Refining a minibinder against aralkylamine N-acetyltransferase

The starting design is a 69-residue minibinder with a helix and three strands, and it has no reliably predicted position on its target, an aralkylamine N-acetyltransferase from Apocrita.

Starting design: MSEEDRRQERAVEEAFDELVRRGIKRFIIIYPRPSGRWETLFTYDLDGTDGSTSRVPKRKEAIEHRRPR

Target: MSSSSSEDCLTVVDVPENRYDEAIHHLRLNFFADEPLNNAVGLCARGESQHELERHCLLTLKQGYSRMLVDKKGAIAGMALNGILKKGEREEAERRLAEVDDEKFKTIFGLLYKVNDKVDLFAKYNVDELFECRILSVDADYRGKGLASILLADSVETAKTAGFKVCKADATGAFSQKVCLKHGFQVEAEIPYSELDKSIRPTPPHQALKLMVKLLD

All structures and binding outcomes here are computational estimates, and none has been measured. Each mutant is built from, and compared with, the working design, meaning the best so far. Target residues are always marked as such; all others belong to the binder.

1. Problem: What happens with I28->W and I30->G, both in the first strand? Solution: Computed binding goes down, and the starting design stays. Neither version has a dependable pose, so contacts cannot explain the result. In general, isoleucine favors strands, whereas glycine loosens them and tryptophan needs much more room.

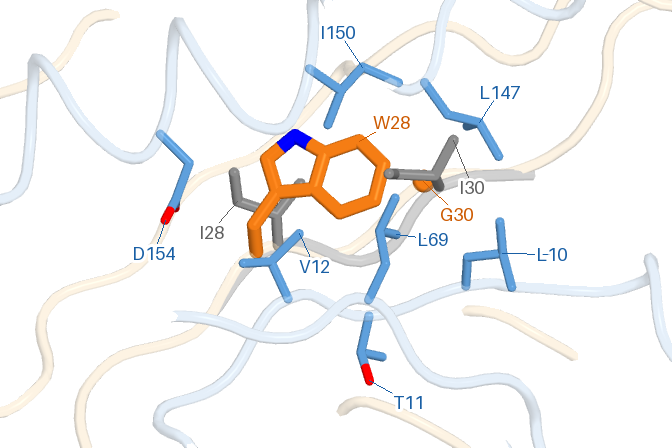
I28->W and I30->G near target L10, V12, I150 and D154, with old side chains gray, new ones orange and target residues blue. Here and below, any dashes link polar atoms that lie close in one sampled model; some don't hold up in repeat predictions, and the text doesn't count them.

2. Problem: How do R26->S in the first strand and D45->N in the second fare? Solution: The pair is predicted to impair binding and is dropped. Each replacement trades a charge for a neutral polar group, but the binder still has no settled position from which to read a cause.

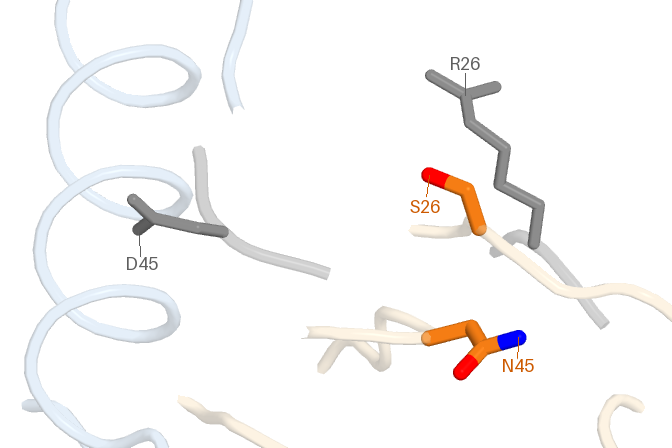
R26->S and D45->N, with the old binder laid onto the new pose and no target residue close enough to draw.

3. Problem: What follows from Q8->N in the helix, R55->A in a loop and R66->N in the third strand? Solution: The modelled interaction gets weaker, so the starting design remains. The mutant has shorter side chains and less positive charge, but its placement stays uncertain and offers no explanation.

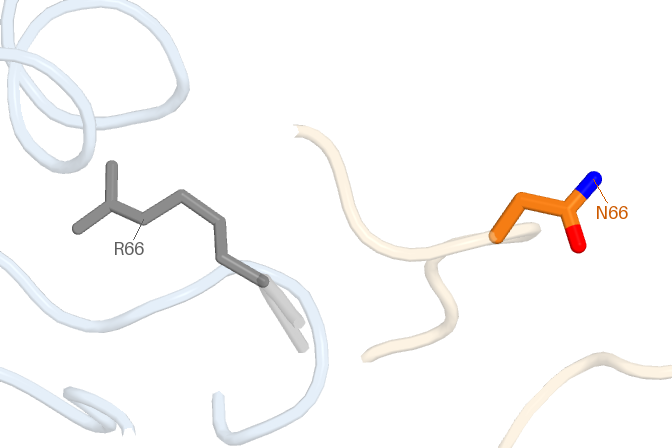
R66->N, with the old binder laid onto the new pose and no target residue near enough to show.

4. Problem: What comes of P34->R in the first strand with D45->T and L46->Y in the second? Solution: Computed binding goes up sharply, and this becomes the working design. The binder now takes a defined pose, in which R34 forms a salt bridge with target D8, something proline cannot do. T45 and Y46 make no consistent target contact, yet they may act through the fold, so the credit belongs to the set.

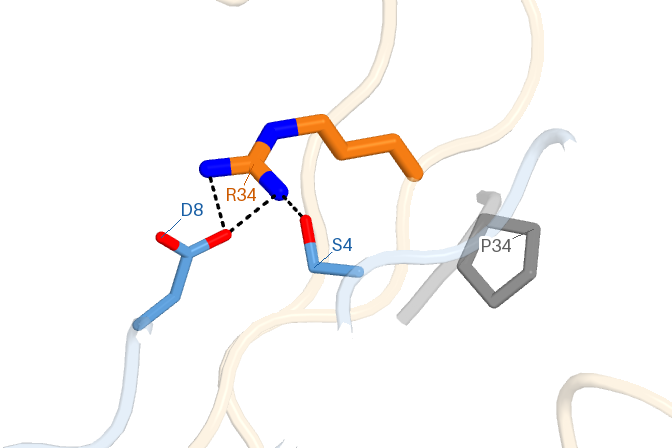
P34->R with target S4 and D8.

5. Problem: How does the design respond to L19->Q in the helix, I24->V in a loop and R26->Q in the first strand? Solution: The set is predicted to be very damaging and is discarded. R26 had a salt bridge with target D154 and hydrogen bonds to that residue's backbone and to target T158; Q26 only grazes target V12 and R67. The binder shifts, and R34 loses its bridge. Q19 and V24 sit more snugly against target T11 and V13, respectively, but this apparently cannot replace the long, charged arginine.

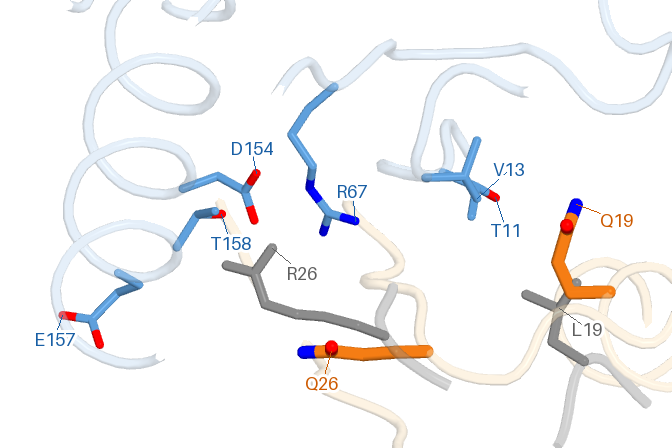
R26->Q and L19->Q with target T11, V13, R67, D154 and T158.

6. Problem: What is the effect of L19->F in the helix and Y31->E in the first strand? Solution: The modelled interaction gets much weaker, and neither is kept. F19 rests on target T11 and V13, where leucine only brushed the former, and E31 skims target C9 as tyrosine did. The pose moves, however, parting R26 from target T158 and I30 from target L147. The larger ring may gain its contacts at the strand's expense.

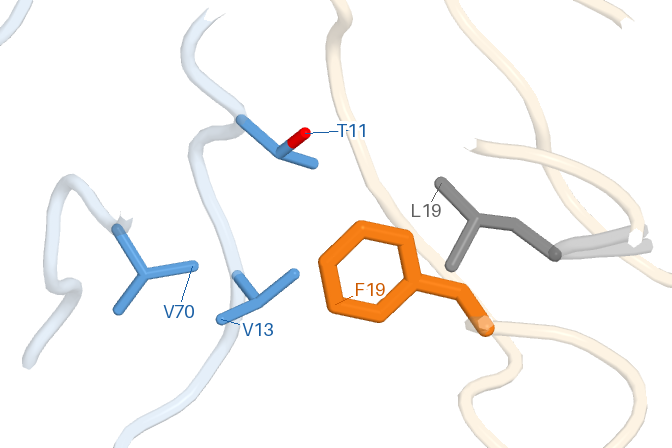
L19->F beside target T11, V13 and V70.

7. Problem: Where do I29->W in the first strand and H65->V in the third lead? Solution: Computed binding goes down steeply, leaving the working design unchanged. I29 lightly touched target L10 and T11, and H65 lay against target K145; the mutant cannot be placed reliably. Tryptophan may crowd the target's strand, or valine may fall short of the lysine.

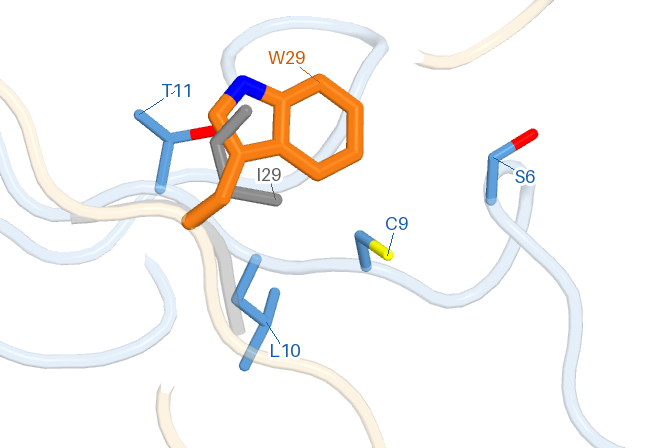
I29->W with target S6, C9, L10 and T11.

8. Problem: What if H65->V comes with Q8->E in the helix and P32->M in the first strand? Solution: This is predicted to impair binding severely and is set aside. Q8 met target S5, P32 met target D8 and H65 met target K145, but now no clear pose remains. H65->V is a suspect because the previous mutant shares it, although it is never tested alone.

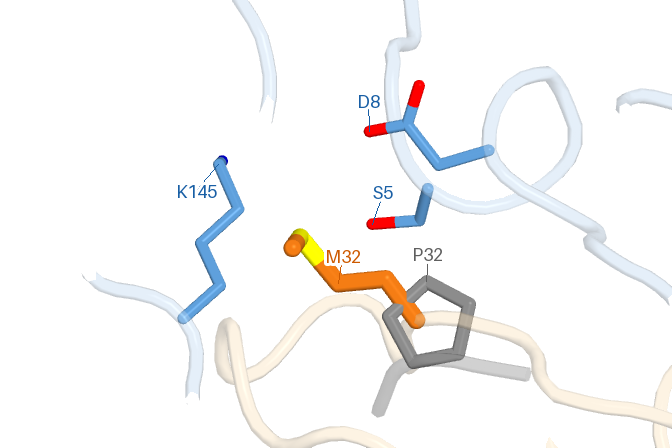
P32->M with target S5, D8 and K145.

9. Problem: What do T43->V in the second strand and V56->E in a loop bring? Solution: The modelled interaction gets much stronger, and both enter the working design. T43 scarcely reached target I150, whereas V43 nestles against it. Swapping a hydroxyl for a methyl group plausibly suits this hydrophobic neighbor, though E56 may contribute without any lasting target contact. A15, L19 and I24 also settle onto target C9, T11 and V13, respectively. I30 leaves target L147, and R34 loses its bridge to target D8, which suggests that the bridge is dispensable.

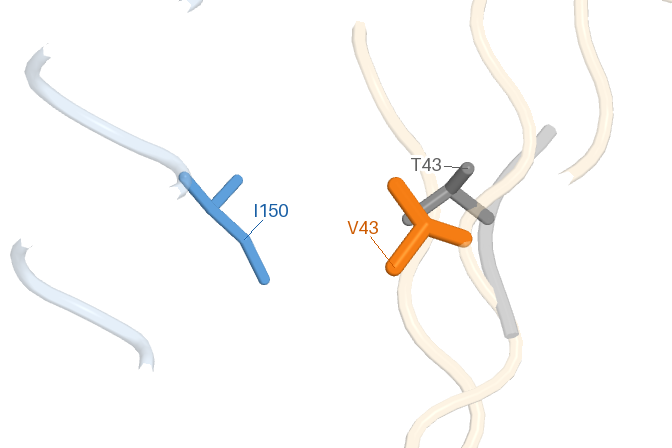
T43->V beside target I150.

10. Problem: How do R7->K in the helix, I30->T in the first strand and K58->L in the third play out? Solution: They are predicted to be highly damaging and are not retained. T30 keeps the backbone hydrogen bond with target L10 and adds a side-chain bond to that backbone, but loses isoleucine's packing against target L10 and I150. Nonpolar contact seems to matter more here. Other losses cloud the cause: K7 gives up arginine's contact with target E7, and L58 loses a faint one with target E157.

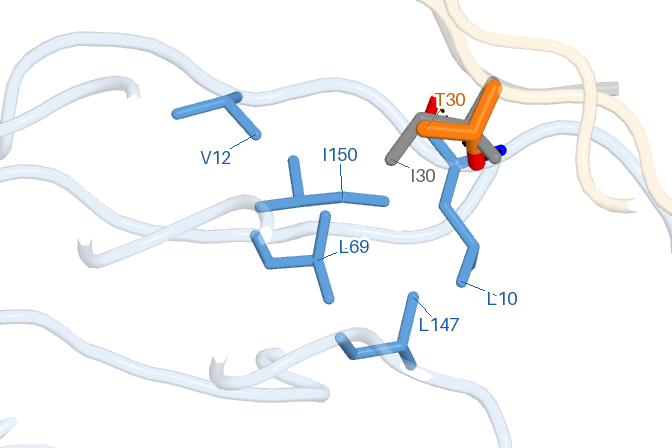
I30->T among target L10, V12, L69, L147 and I150.

11. Problem: What results from I28->A, E39->R and R59->H, one in each strand? Solution: Computed binding goes far down, so the working design stands. A28 retains its backbone bond and packing with target V12 but no longer reaches target D154. Reversing the charge at position 39 removes the salt bridge with target K145, and H59 loses a slight contact with target E157. The binder shifts, perhaps because both packing and charge pairing are disturbed.

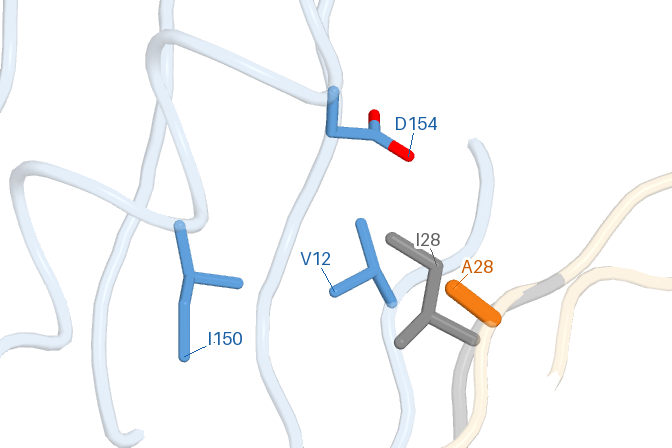
I28->A with target V12, I150 and D154.

12. Problem: What happens when I30->Y in the first strand joins H65->Y in the third? Solution: The pair is predicted to impair binding greatly and is dropped. Y30 looks well placed, keeping the backbone bond with target L10, lying against target L10, L147 and I150, and bonding to the backbone of target K145. But Y65 leaves that lysine, and R26 loses its bonds to target R67 and D154. Making room for the rings may pull the strand's other end loose.

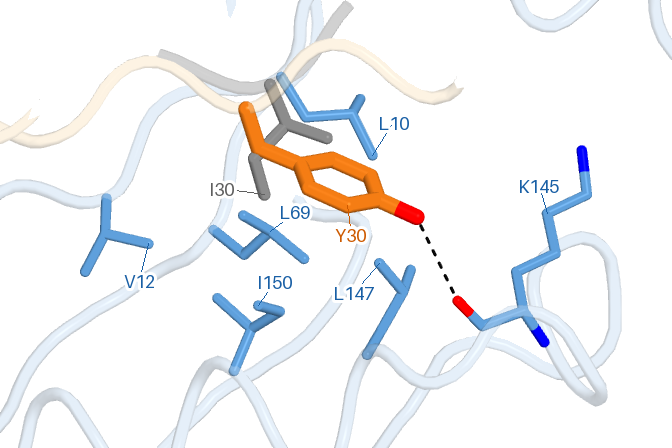
I30->Y among target L10, K145, L147 and I150.

13. Problem: How do R26->I in the first strand and R59->L in the third fare? Solution: The modelled interaction gets far weaker, and the mutant is rejected. It has no dependable pose. R59 only brushed target E157, whereas R26 was bonded to target R67, D154 and T158. Position 26 is thus the likelier cause, since an isoleucine side chain offers neither charge nor hydrogen bonds.

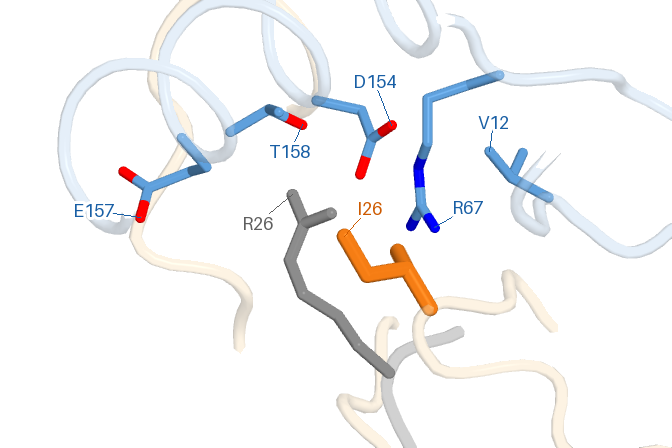
R26->I, with the mutant laid onto the earlier design's pose, near target R67, D154 and T158.

14. Problem: What follows from A15->K and L19->A in the helix with R26->V in the first strand? Solution: Computed binding goes down heavily, and none is carried forward. The binder's placement again becomes uncertain. Valine cannot reproduce arginine's polar network, lysine may be too large where A15 met target C9, and alanine may be too small where L19 met target T11.

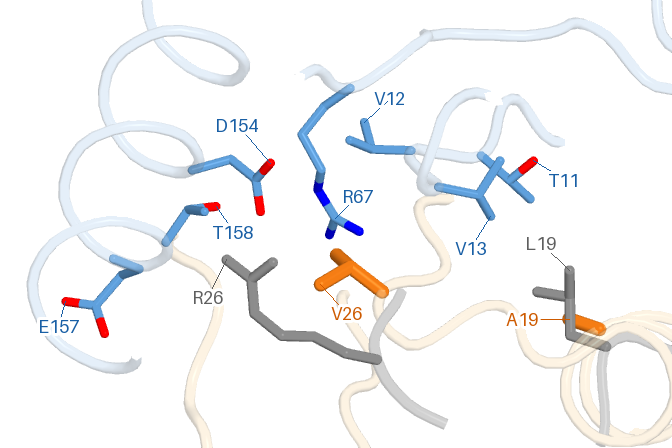
R26->V and L19->A, with the mutant laid onto the earlier design's pose, near target T11, R67, D154 and T158.

15. Problem: What do R26->Q, F27->G and Y31->A, all in the first strand, do? Solution: Together they are predicted to be severely damaging, so the working design stays. No clear pose survives. Glutamine can form hydrogen bonds but lacks the charge to pair with target D154. Alanine removes the ring that lay on target E7 and C9, and although F27 touched the target only lightly, glycine there may loosen the strand.

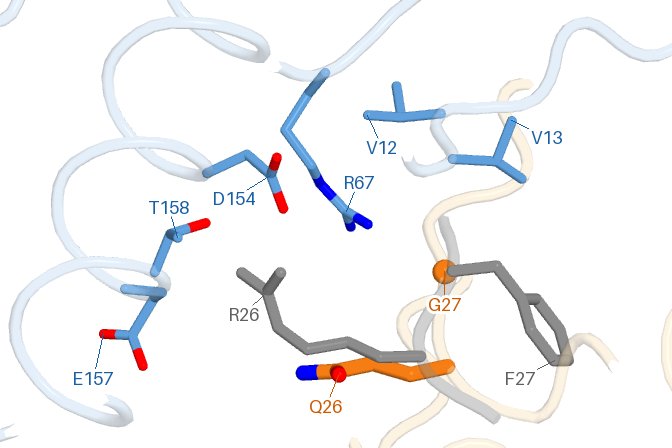
R26->Q and F27->G, with the mutant laid onto the earlier design's pose, near target V12, V13, R67 and D154.

16. Problem: What comes of R7->E in the helix and R34->P, which restores the first strand's original proline? Solution: The modelled interaction gets much weaker, and both are discarded. R7 lay against target E7, while the new glutamate makes no stable contact, possibly through charge repulsion. Neither R34 nor P34 consistently touches the target, though proline could reshape the backbone. The pose shifts, bringing W38 onto target L10 and K145 and breaking the bridge from E39 to that lysine.

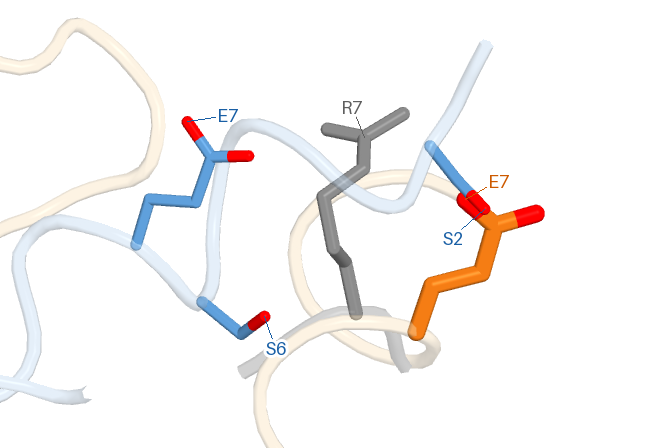
R7->E on the binder with target S2, S6 and E7.

17. Problem: How does the design respond to I28->L and I29->L in the first strand with L41->F in the second? Solution: The set is predicted to impair binding strongly and is not kept. L28 and F41 preserve their predecessors' contacts, but L29 trades packing on target C9 for glancing contact with target L10 and T11. Packing is also lost at A15, L19 and Y31. Isoleucine branches nearer the backbone than leucine does, and may better hold the strand in shape.

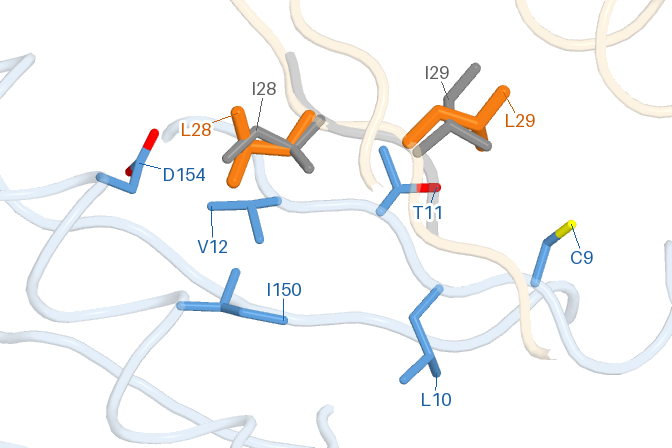
I28->L and I29->L with target C9, L10, T11, V12 and D154.

The best design overall is mutant 9, which carries P34->R, T43->V, D45->T, L46->Y and V56->E. Its computed binding is far above that of the start, and its interface is confidently predicted.

Final design: MSEEDRRQERAVEEAFDELVRRGIKRFIIIYPRRSGRWETLFVYTYDGTDGSTSREPKRKEAIEHRRPR

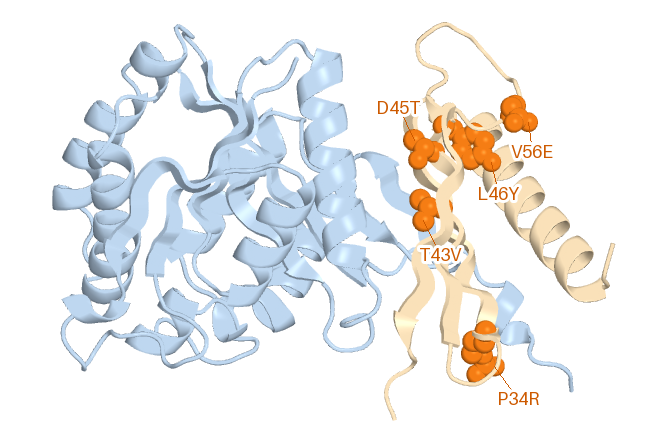
The whole final complex, with the target pale blue, the binder pale orange and side chains that differ from the start as orange spheres.

The predictions favor a binder strand that pairs with the target's own, through backbone hydrogen bonds from I28 to target V12 and from I30 to target L10. Because replacements always come in groups, individual preferences are inferences. Isoleucine appears to suit positions 28 to 30, and position 26 appears to need arginine's reach and charge to engage target D154 and T158.

Around that strand, the models favor nonpolar side chains at the hydrophobic patch: I30, V43 and I63 against target I150, and L41 against target L147. Target K145 takes an acidic partner in E39, with L41 and H65 alongside. Small A15 and aliphatic L19 and I24 cover target C9, T11 and V13, while R7 and Y31 meet target E7.

The predictions argue against removing R26, reversing the charge at binder positions 7 or 39, replacing H65, or reshaping the central isoleucines. They also disfavor bulky rings that add local contacts while the rest of the interface slips out of place.